# Editing a minibinder against bacterial nucleoside 2-deoxyribosyltransferase

The target is a bacterial nucleoside 2-deoxyribosyltransferase.

Target sequence: MTSVYLAGPLFTAAEMKFNKELSEVLNKNGYQVFLPQEECLDKNTEEIFYLCKAGVESASAVVAIMDGADADSGTCWECGYAAAKNIPVIIVRTDIRDSGDTRGFNAMLYYSAAAVIEDRINYTEKILEALKNVHA

Starting binder sequence: GGPGKGPGPDDEDDEELEKFLQRFLRRVMILFIVFKKKYDPKELLVLGKNLMKELEEYPDNPKFREAYAEIEKMVKELLKLVKERLKKEKQ

The two are predicted to dock like this:
């Protein structure tokens, strides 16, 4: 089995539900998923940092959800760390906006990513395809 | 709840305990993977010690006792390896 670190905001119930549902799809397709909201439950902030940093480094790929007005800063750090460690990062937006949406990704995240997905409806299939490509 | 709930009947408790054991095993695997990638041994020591602390607090359940013991053994092995690496780096 290959391991995936699922990065994304987890400040709202909707965000946590989205992440959980995505992780379940990835699990059904043969990926072991590090899901921070579950792995870090009841841990203090220092413990969260050490565990998530090790989680990223152990992963064969990172899937990063960049939804929102700005990408979550913790997610951005994890993507930067992964890039520095030559771990492929798949960045995803599902909250497409007007013409600004092609510019909705930060340049550092966009140009360091192994794949870029902008899709409101078929993001799951595109994520699975990108994961196949980075593991080929 | 605390350790007092471990020796209960019920398949529902077993399912939850199984999820905890799978999470512990995944963490052990993560630590061994990053150990092989020359991850900072001081950080590994923290992670390994924290995992041992969590295992100490795990409810004793006869059905999962053997799996718990195996995970504990793996964490102790990792901690030994990490301490040896720390010794080498001081030289």
């Amino acid at each position: 089995m290959t391991s995936v670190y699922l990065a994304g905001p987890l400040f709202t119930a909707a965000e946590m539900k989205f992440n959980k549902e995505l992780s379940e799809v990835l699990n059904k397709n043969g990926y072991q998923v590090f899901l921070p909201q579950e792995e870090c439950l009841d841990k203090n902030t220092e413990e969260i940092f050490y565990l998530c940093k090790a989680g990223v480094e152990s992963a064969s790929a990172v899937v990063a959800i960049m939804d929102g007005a700005d990408a979550d800063s913790g997610t951005c750090w994890e993507c930067g760390y992964a890039a520095a460690k030559n771990i492929p990062v798949i960045i995803v937006r599902t909250d497409i906006r007007d013409s600004g949406d092609t510019r909705g990704f930060n340049a550092m995240l966009y140009y360091s990513a192994a794949a870029v997905i902008e899709d409101r409806i078929n993001y799951t299939e595109k994520i699975l395809e990108a994961l196949k490509n980075v593991h080929a | 709840g605390g350790p007092g709930k471990g020796p209960g009947p019920d398949d529902e408790d077993d399912e939850e305990l199984e999820k905890f054991l799978q999470r512990f095993l995944r963490r052990v695997m993560i630590l061994f993977i990053v150990f092989k990638k020359k991850y900072d041994p001081k950080e590994l020591l923290v992670l390994g010690k924290n995992l041992m602390k969590e295992l100490e607090e795990y409810p004793d359940n006869p059905k999962f006792r053997e799996a718990y013991a195996e995970i504990e053994k793996m964490v102790k092995e990792l901690l030994k390896l990490v301490k040896e690496r720390l010794k080498k780096e001081k030289q």

All structures and outcomes here are computed predictions, untested by experiment.

## 1. What do I30N and Y39W do to the starting binder?

The pair is predicted to diminish binding sharply, so the starting design remains the baseline. Binder I30, on helix 1, rests against target F34, A54 and S58, while loop residue Y39 lies against target K53, A54 and E57. The variant has no reliable placement. Polar asparagine may suit the largely nonpolar patch poorly, and tryptophan may be too bulky.

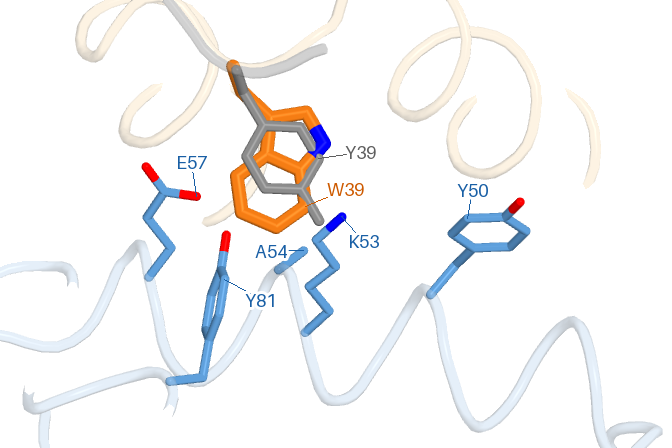
Y39W near target K53, A54 and E57, with the old side chain gray, the new one orange and target residues blue. The close-ups each come from a single predicted structure, whose polar contacts are dashed; the text follows the consensus of the predictions, so the two can differ.

## 2. How does the binder fare with R27N and I30L?

Predicted binding falls far below the baseline. On helix 1, binder R27 forms a salt bridge and a backbone hydrogen bond with target E39 and touches target L51. Asparagine lacks that charge and reach, while leucine reshapes the nonpolar side chain at 30. Either could explain why no dependable pose emerges.

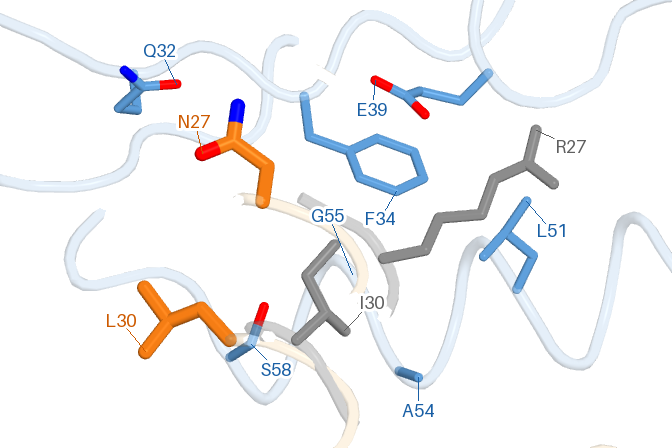
I30L and R27N, laid onto the earlier design's pose, near target F34, E39, L51 and S58.

## 3. What comes of L31I and Y68V?

Together they are predicted to boost binding, and this variant becomes the baseline. Neither position, on helices 1 and 3, steadily touches the target before or after. Elsewhere, binder I30 reaches target G55 and binder Y39 hydrogen-bonds to target K53, although binder R27 loses its polar bonds to target E39. The helices may settle differently, but the contacts do not clearly explain the gain.

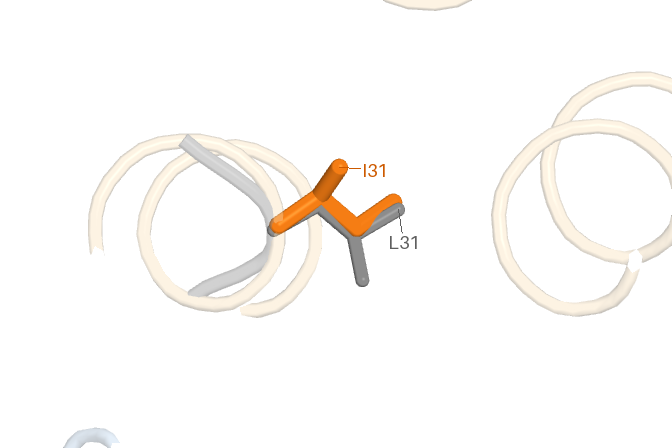
L31I, with no target residue near enough to show.

## 4. What happens with Y39H and E43K?

A large loss of binding is predicted, and the variant is set aside. Binder Y39 hydrogen-bonds to target K53 and the backbone of target A54. Binder E43, on helix 2, touches target Y50 and forms a salt bridge with target K53. The variant's pose is uncertain, plausibly because lysine turns that attraction into repulsion, though the smaller histidine ring may contribute.

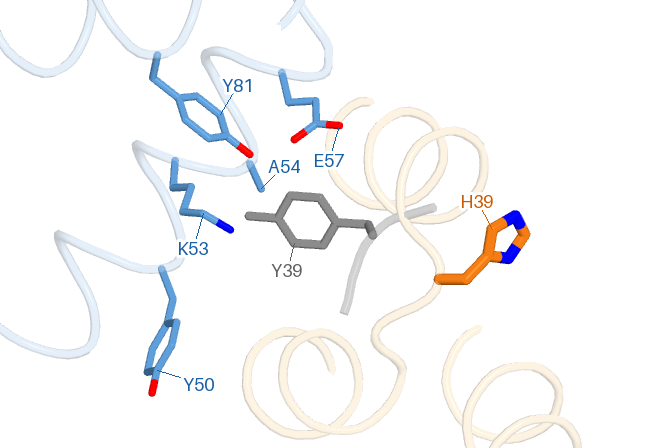
Y39H, laid onto the earlier design's pose, near target K53, A54 and E57.

## 5. How do K38N and N50I affect the design?

They are predicted to boost binding and are carried into the baseline. Binder loop position 38 makes no steady target contact with either residue. On helix 2, N50 touched target E47, and isoleucine also reaches target L51. Binder L47 adds contact with target A54, and binder R27 regains its backbone hydrogen bond to target E39. Extra nonpolar packing is a likely benefit, though neither edit is tested alone.

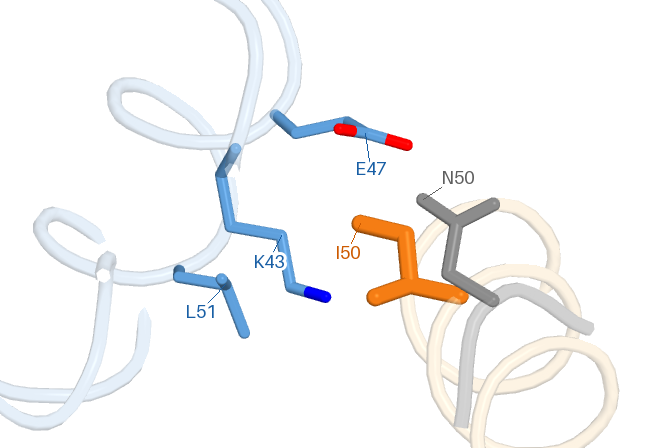
N50I beside target K43, E47 and L51.

## 6. What is the effect of P7E and E54D?

These edits are predicted to diminish binding greatly, so the baseline stands. Binder loop position 7 has no lasting target contact either way. On helix 2, D54 keeps the salt bridge to target K43 but loses the packing that the longer E54 provided. Binder V34 also shifts from target E57 and S58 to A54. Keeping the charge may not be enough when reach is lost.

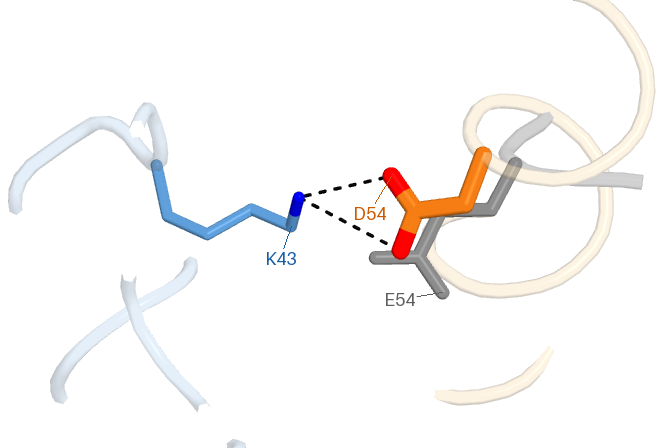
E54D beside target K43.

## 7. Where do R27S and Y39W lead?

They lead to much weaker predicted binding than the baseline's. The pose shifts, and neither new residue holds a steady target contact. Serine is presumably too short to replace arginine's bonds to target E39, and the tryptophan leaves tyrosine's site by target K53, A54 and E57.

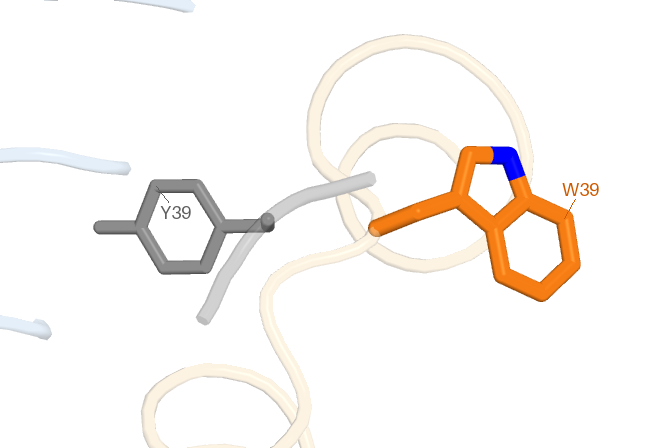
Y39W, with the old binder laid onto the new pose and no target residue within drawing range.

## 8. How does the combination of I33L and Y39L perform?

It is predicted to diminish binding heavily and is dropped. Binder I33, on helix 1, touched target S58, but leucine does not stay there. L39 likewise keeps none of tyrosine's contacts, and binder I30 loses target S58. Nonpolar character alone seems insufficient, so shape probably matters along this edge.

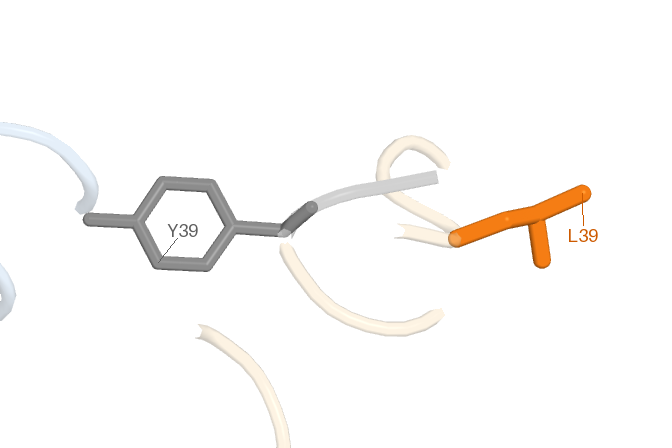
Y39L, with the old binder laid onto the new pose and no target residue close enough to appear.

## 9. What follows from R27S and K37R?

Predicted binding drops steeply, leaving the baseline in place. Binder K37, on helix 1, hydrogen-bonds to the backbone of target E57, which arginine could in principle do too. Serine at 27 cannot form a salt bridge with target E39, making it the likelier reason the variant finds no trustworthy pose.

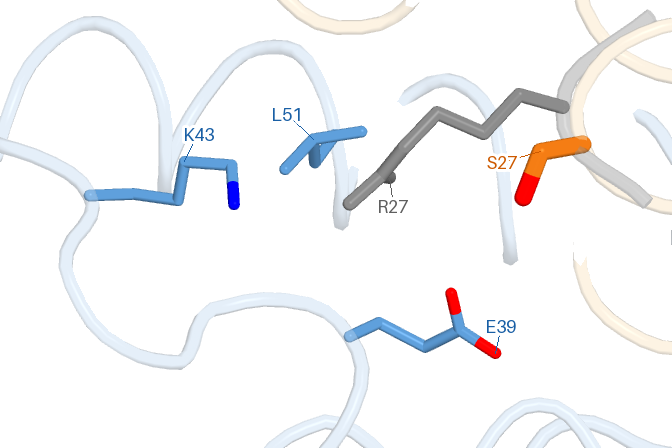
R27S near target E39, K43 and L51.

## 10. What do K19E and Y39W change?

The variant is predicted to bind far more weakly than the baseline. Binder position 19, on helix 1, has no steady target contact with either charge. W39 gives up tyrosine's contacts, while neighboring binder N38 gains hydrogen bonds to target E57 and K85. The loop appears to rearrange without making up the loss.

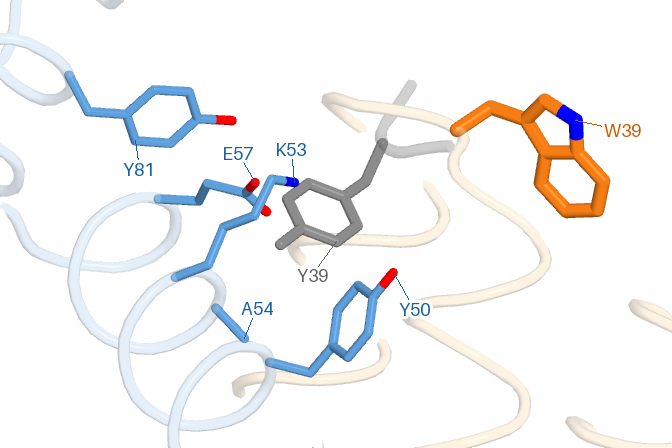
Y39W near target Y50, K53, A54 and E57.

## 11. How do R27T and Y39W work together?

They are predicted to diminish binding severely and are not kept. Threonine is short and uncharged where binder R27 reached target E39, and tryptophan enlarges the ring beside target A54. With both sites altered, the variant has no convincing placement and the edits' effects cannot be separated.

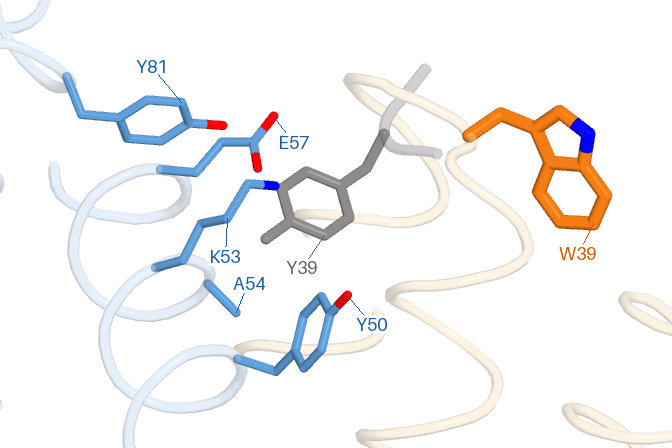
Y39W with target K53, A54, E57 and Y81.

## 12. What results from Y39W and I50F?

The prediction is a large decline in binding, so the baseline holds. Here binder W39 does lie against target K53, A54 and E57, trading tyrosine's hydrogen bonds for one to E57. Binder F50 touches target E47 but loses L51, and binder L47 loses target A54. The larger rings may keep helix 2 from seating closely.

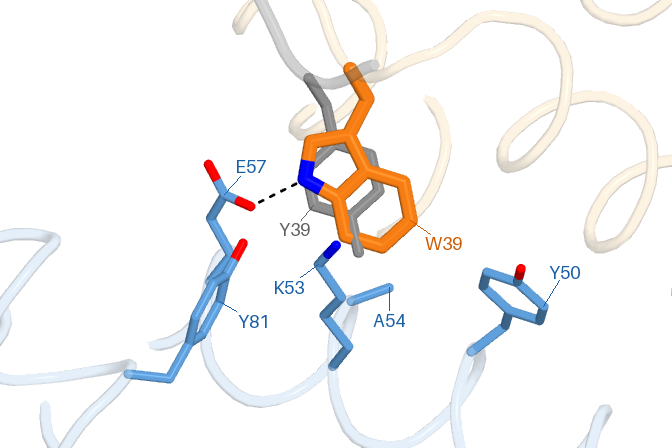
Y39W beside target Y50, K53, A54 and E57.

## 13. How does the design respond to V34K and E43V?

Binding is predicted to diminish drastically, and neither edit is retained. Binder V34, on helix 1, sits against target E57 and S58, where a long, charged lysine may fit poorly. Valine at 43 removes the charge that paired with target K53. No reliable pose remains to show which matters more.

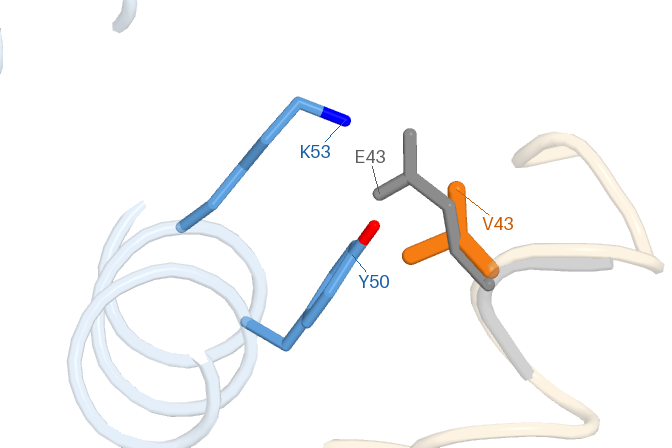
E43V, laid onto the earlier design's pose, near target Y50 and K53.

## 14. What about R26K and R27V?

This variant falls far short of the baseline in predicted binding, and its pose is uncertain. Both binder arginines form salt bridges from helix 1 to target E39. Lysine preserves the charge at 26, but valine loses both charge and reach at 27, probably weakening the hold on that glutamate.

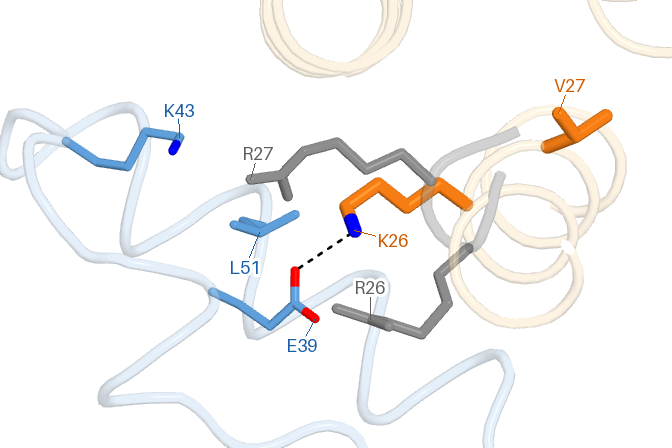
R26K and R27V near target E39, K43 and L51.

## 15. What do G2K and Y39W bring?

They are predicted to diminish binding by a wide margin and are discarded. Binder position 2, in the N-terminal loop, makes no steady target contact before or after. W39 loses tyrosine's contacts, and binder V34 leaves target E57 and S58. Tryptophan is the likelier cause, since its partner edit lies outside the interface.

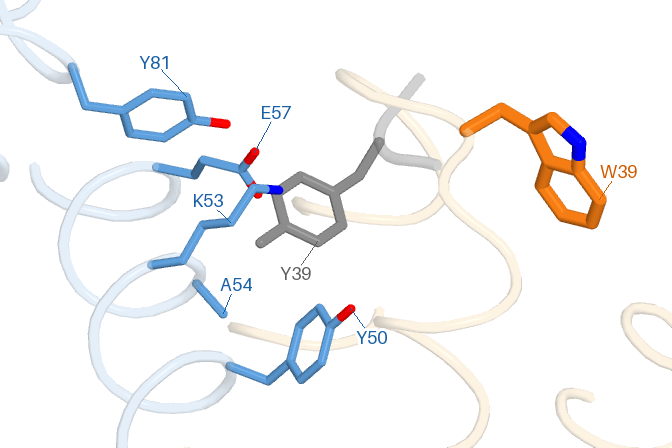
Y39W near target K53, A54, E57 and Y81.

## 16. How do R23M and Y39M compare with the baseline?

Predicted binding is about unchanged, and the baseline is kept. On helix 1, binder R23 touched target E39 but sat near the like charge of target K43; methionine removes that charge and only grazes E39. Binder M39 retains contact with target A54 without tyrosine's hydrogen bonds. Relieved repulsion may offset the losses, or flexible methionine may simply fit adequately.

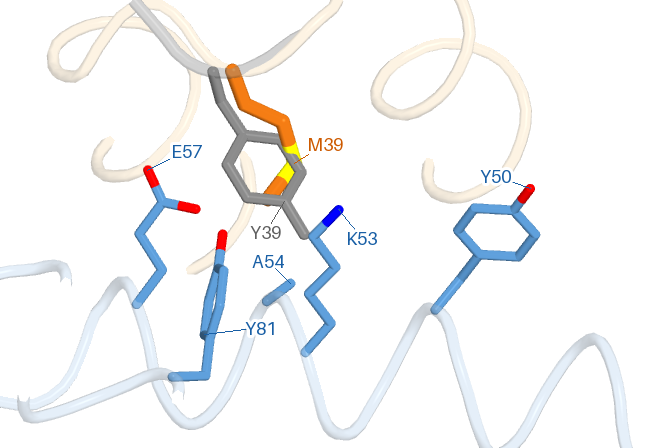
Y39M near target K53, A54 and E57.

## 17. What is the outcome of R26H and I30D?

The pair is predicted to diminish binding strongly and is not adopted. Histidine, mostly neutral, is an unlikely substitute in binder R26's salt bridge to target E39. Aspartate brings a charge to where binder I30 met target F34, A54 and S58. Both could contribute to the lack of a settled pose.

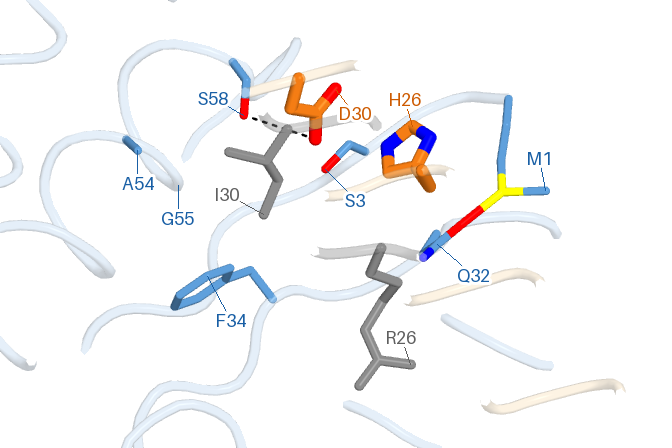
I30D and R26H near target F34, A54, G55 and S58.

## The best design and what this target asks of a binder

The best design is variant 5, carrying L31I, K38N, N50I and Y68V. It has a confidently modelled interface and is predicted to bind better than the starting design.

Final binder sequence: GGPGKGPGPDDEDDEELEKFLQRFLRRVMIIFIVFKKNYDPKELLVLGKILMKELEEYPDNPKFREAVAEIEKMVKELLKLVKERLKKEKQ

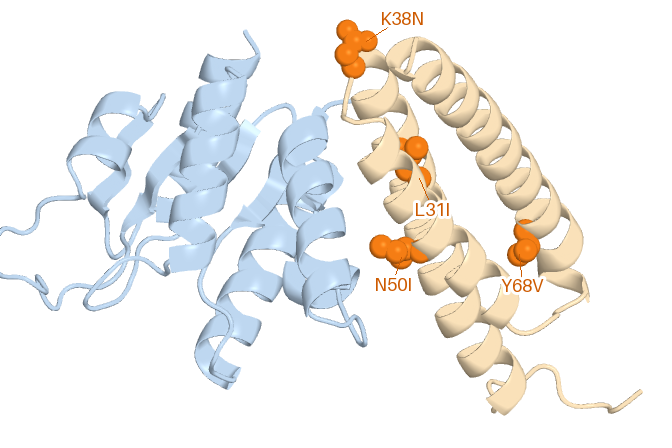
The final complex, with the target pale blue, the binder pale orange and side chains that differ from the start as orange spheres.

The predictions favor a nonpolar center on binder helices 1 and 2. Binder I30, I33 and V34 cover the patch around target F34, A54 and S58, while binder V46, L47 and I50 cover target Y50 and L51. Isoleucine at 50 appears a better fit than asparagine or phenylalanine.

Around that center, they favor long, complementary charges: binder R26 and R27 for target E39, binder E43 for target K53, and binder E54 for target K43. Binder K37 adds a hydrogen bond to the backbone of target E57. Tyrosine suits binder position 39, though the methionine variant suggests its hydrogen bonds are not indispensable.

The predictions disfavor short residues at binder 27 or 54, polar ones at 30, loss of the negative charge at 43, and tryptophan at 39. Because every variant pairs its edits, these preferences for single positions remain inferences.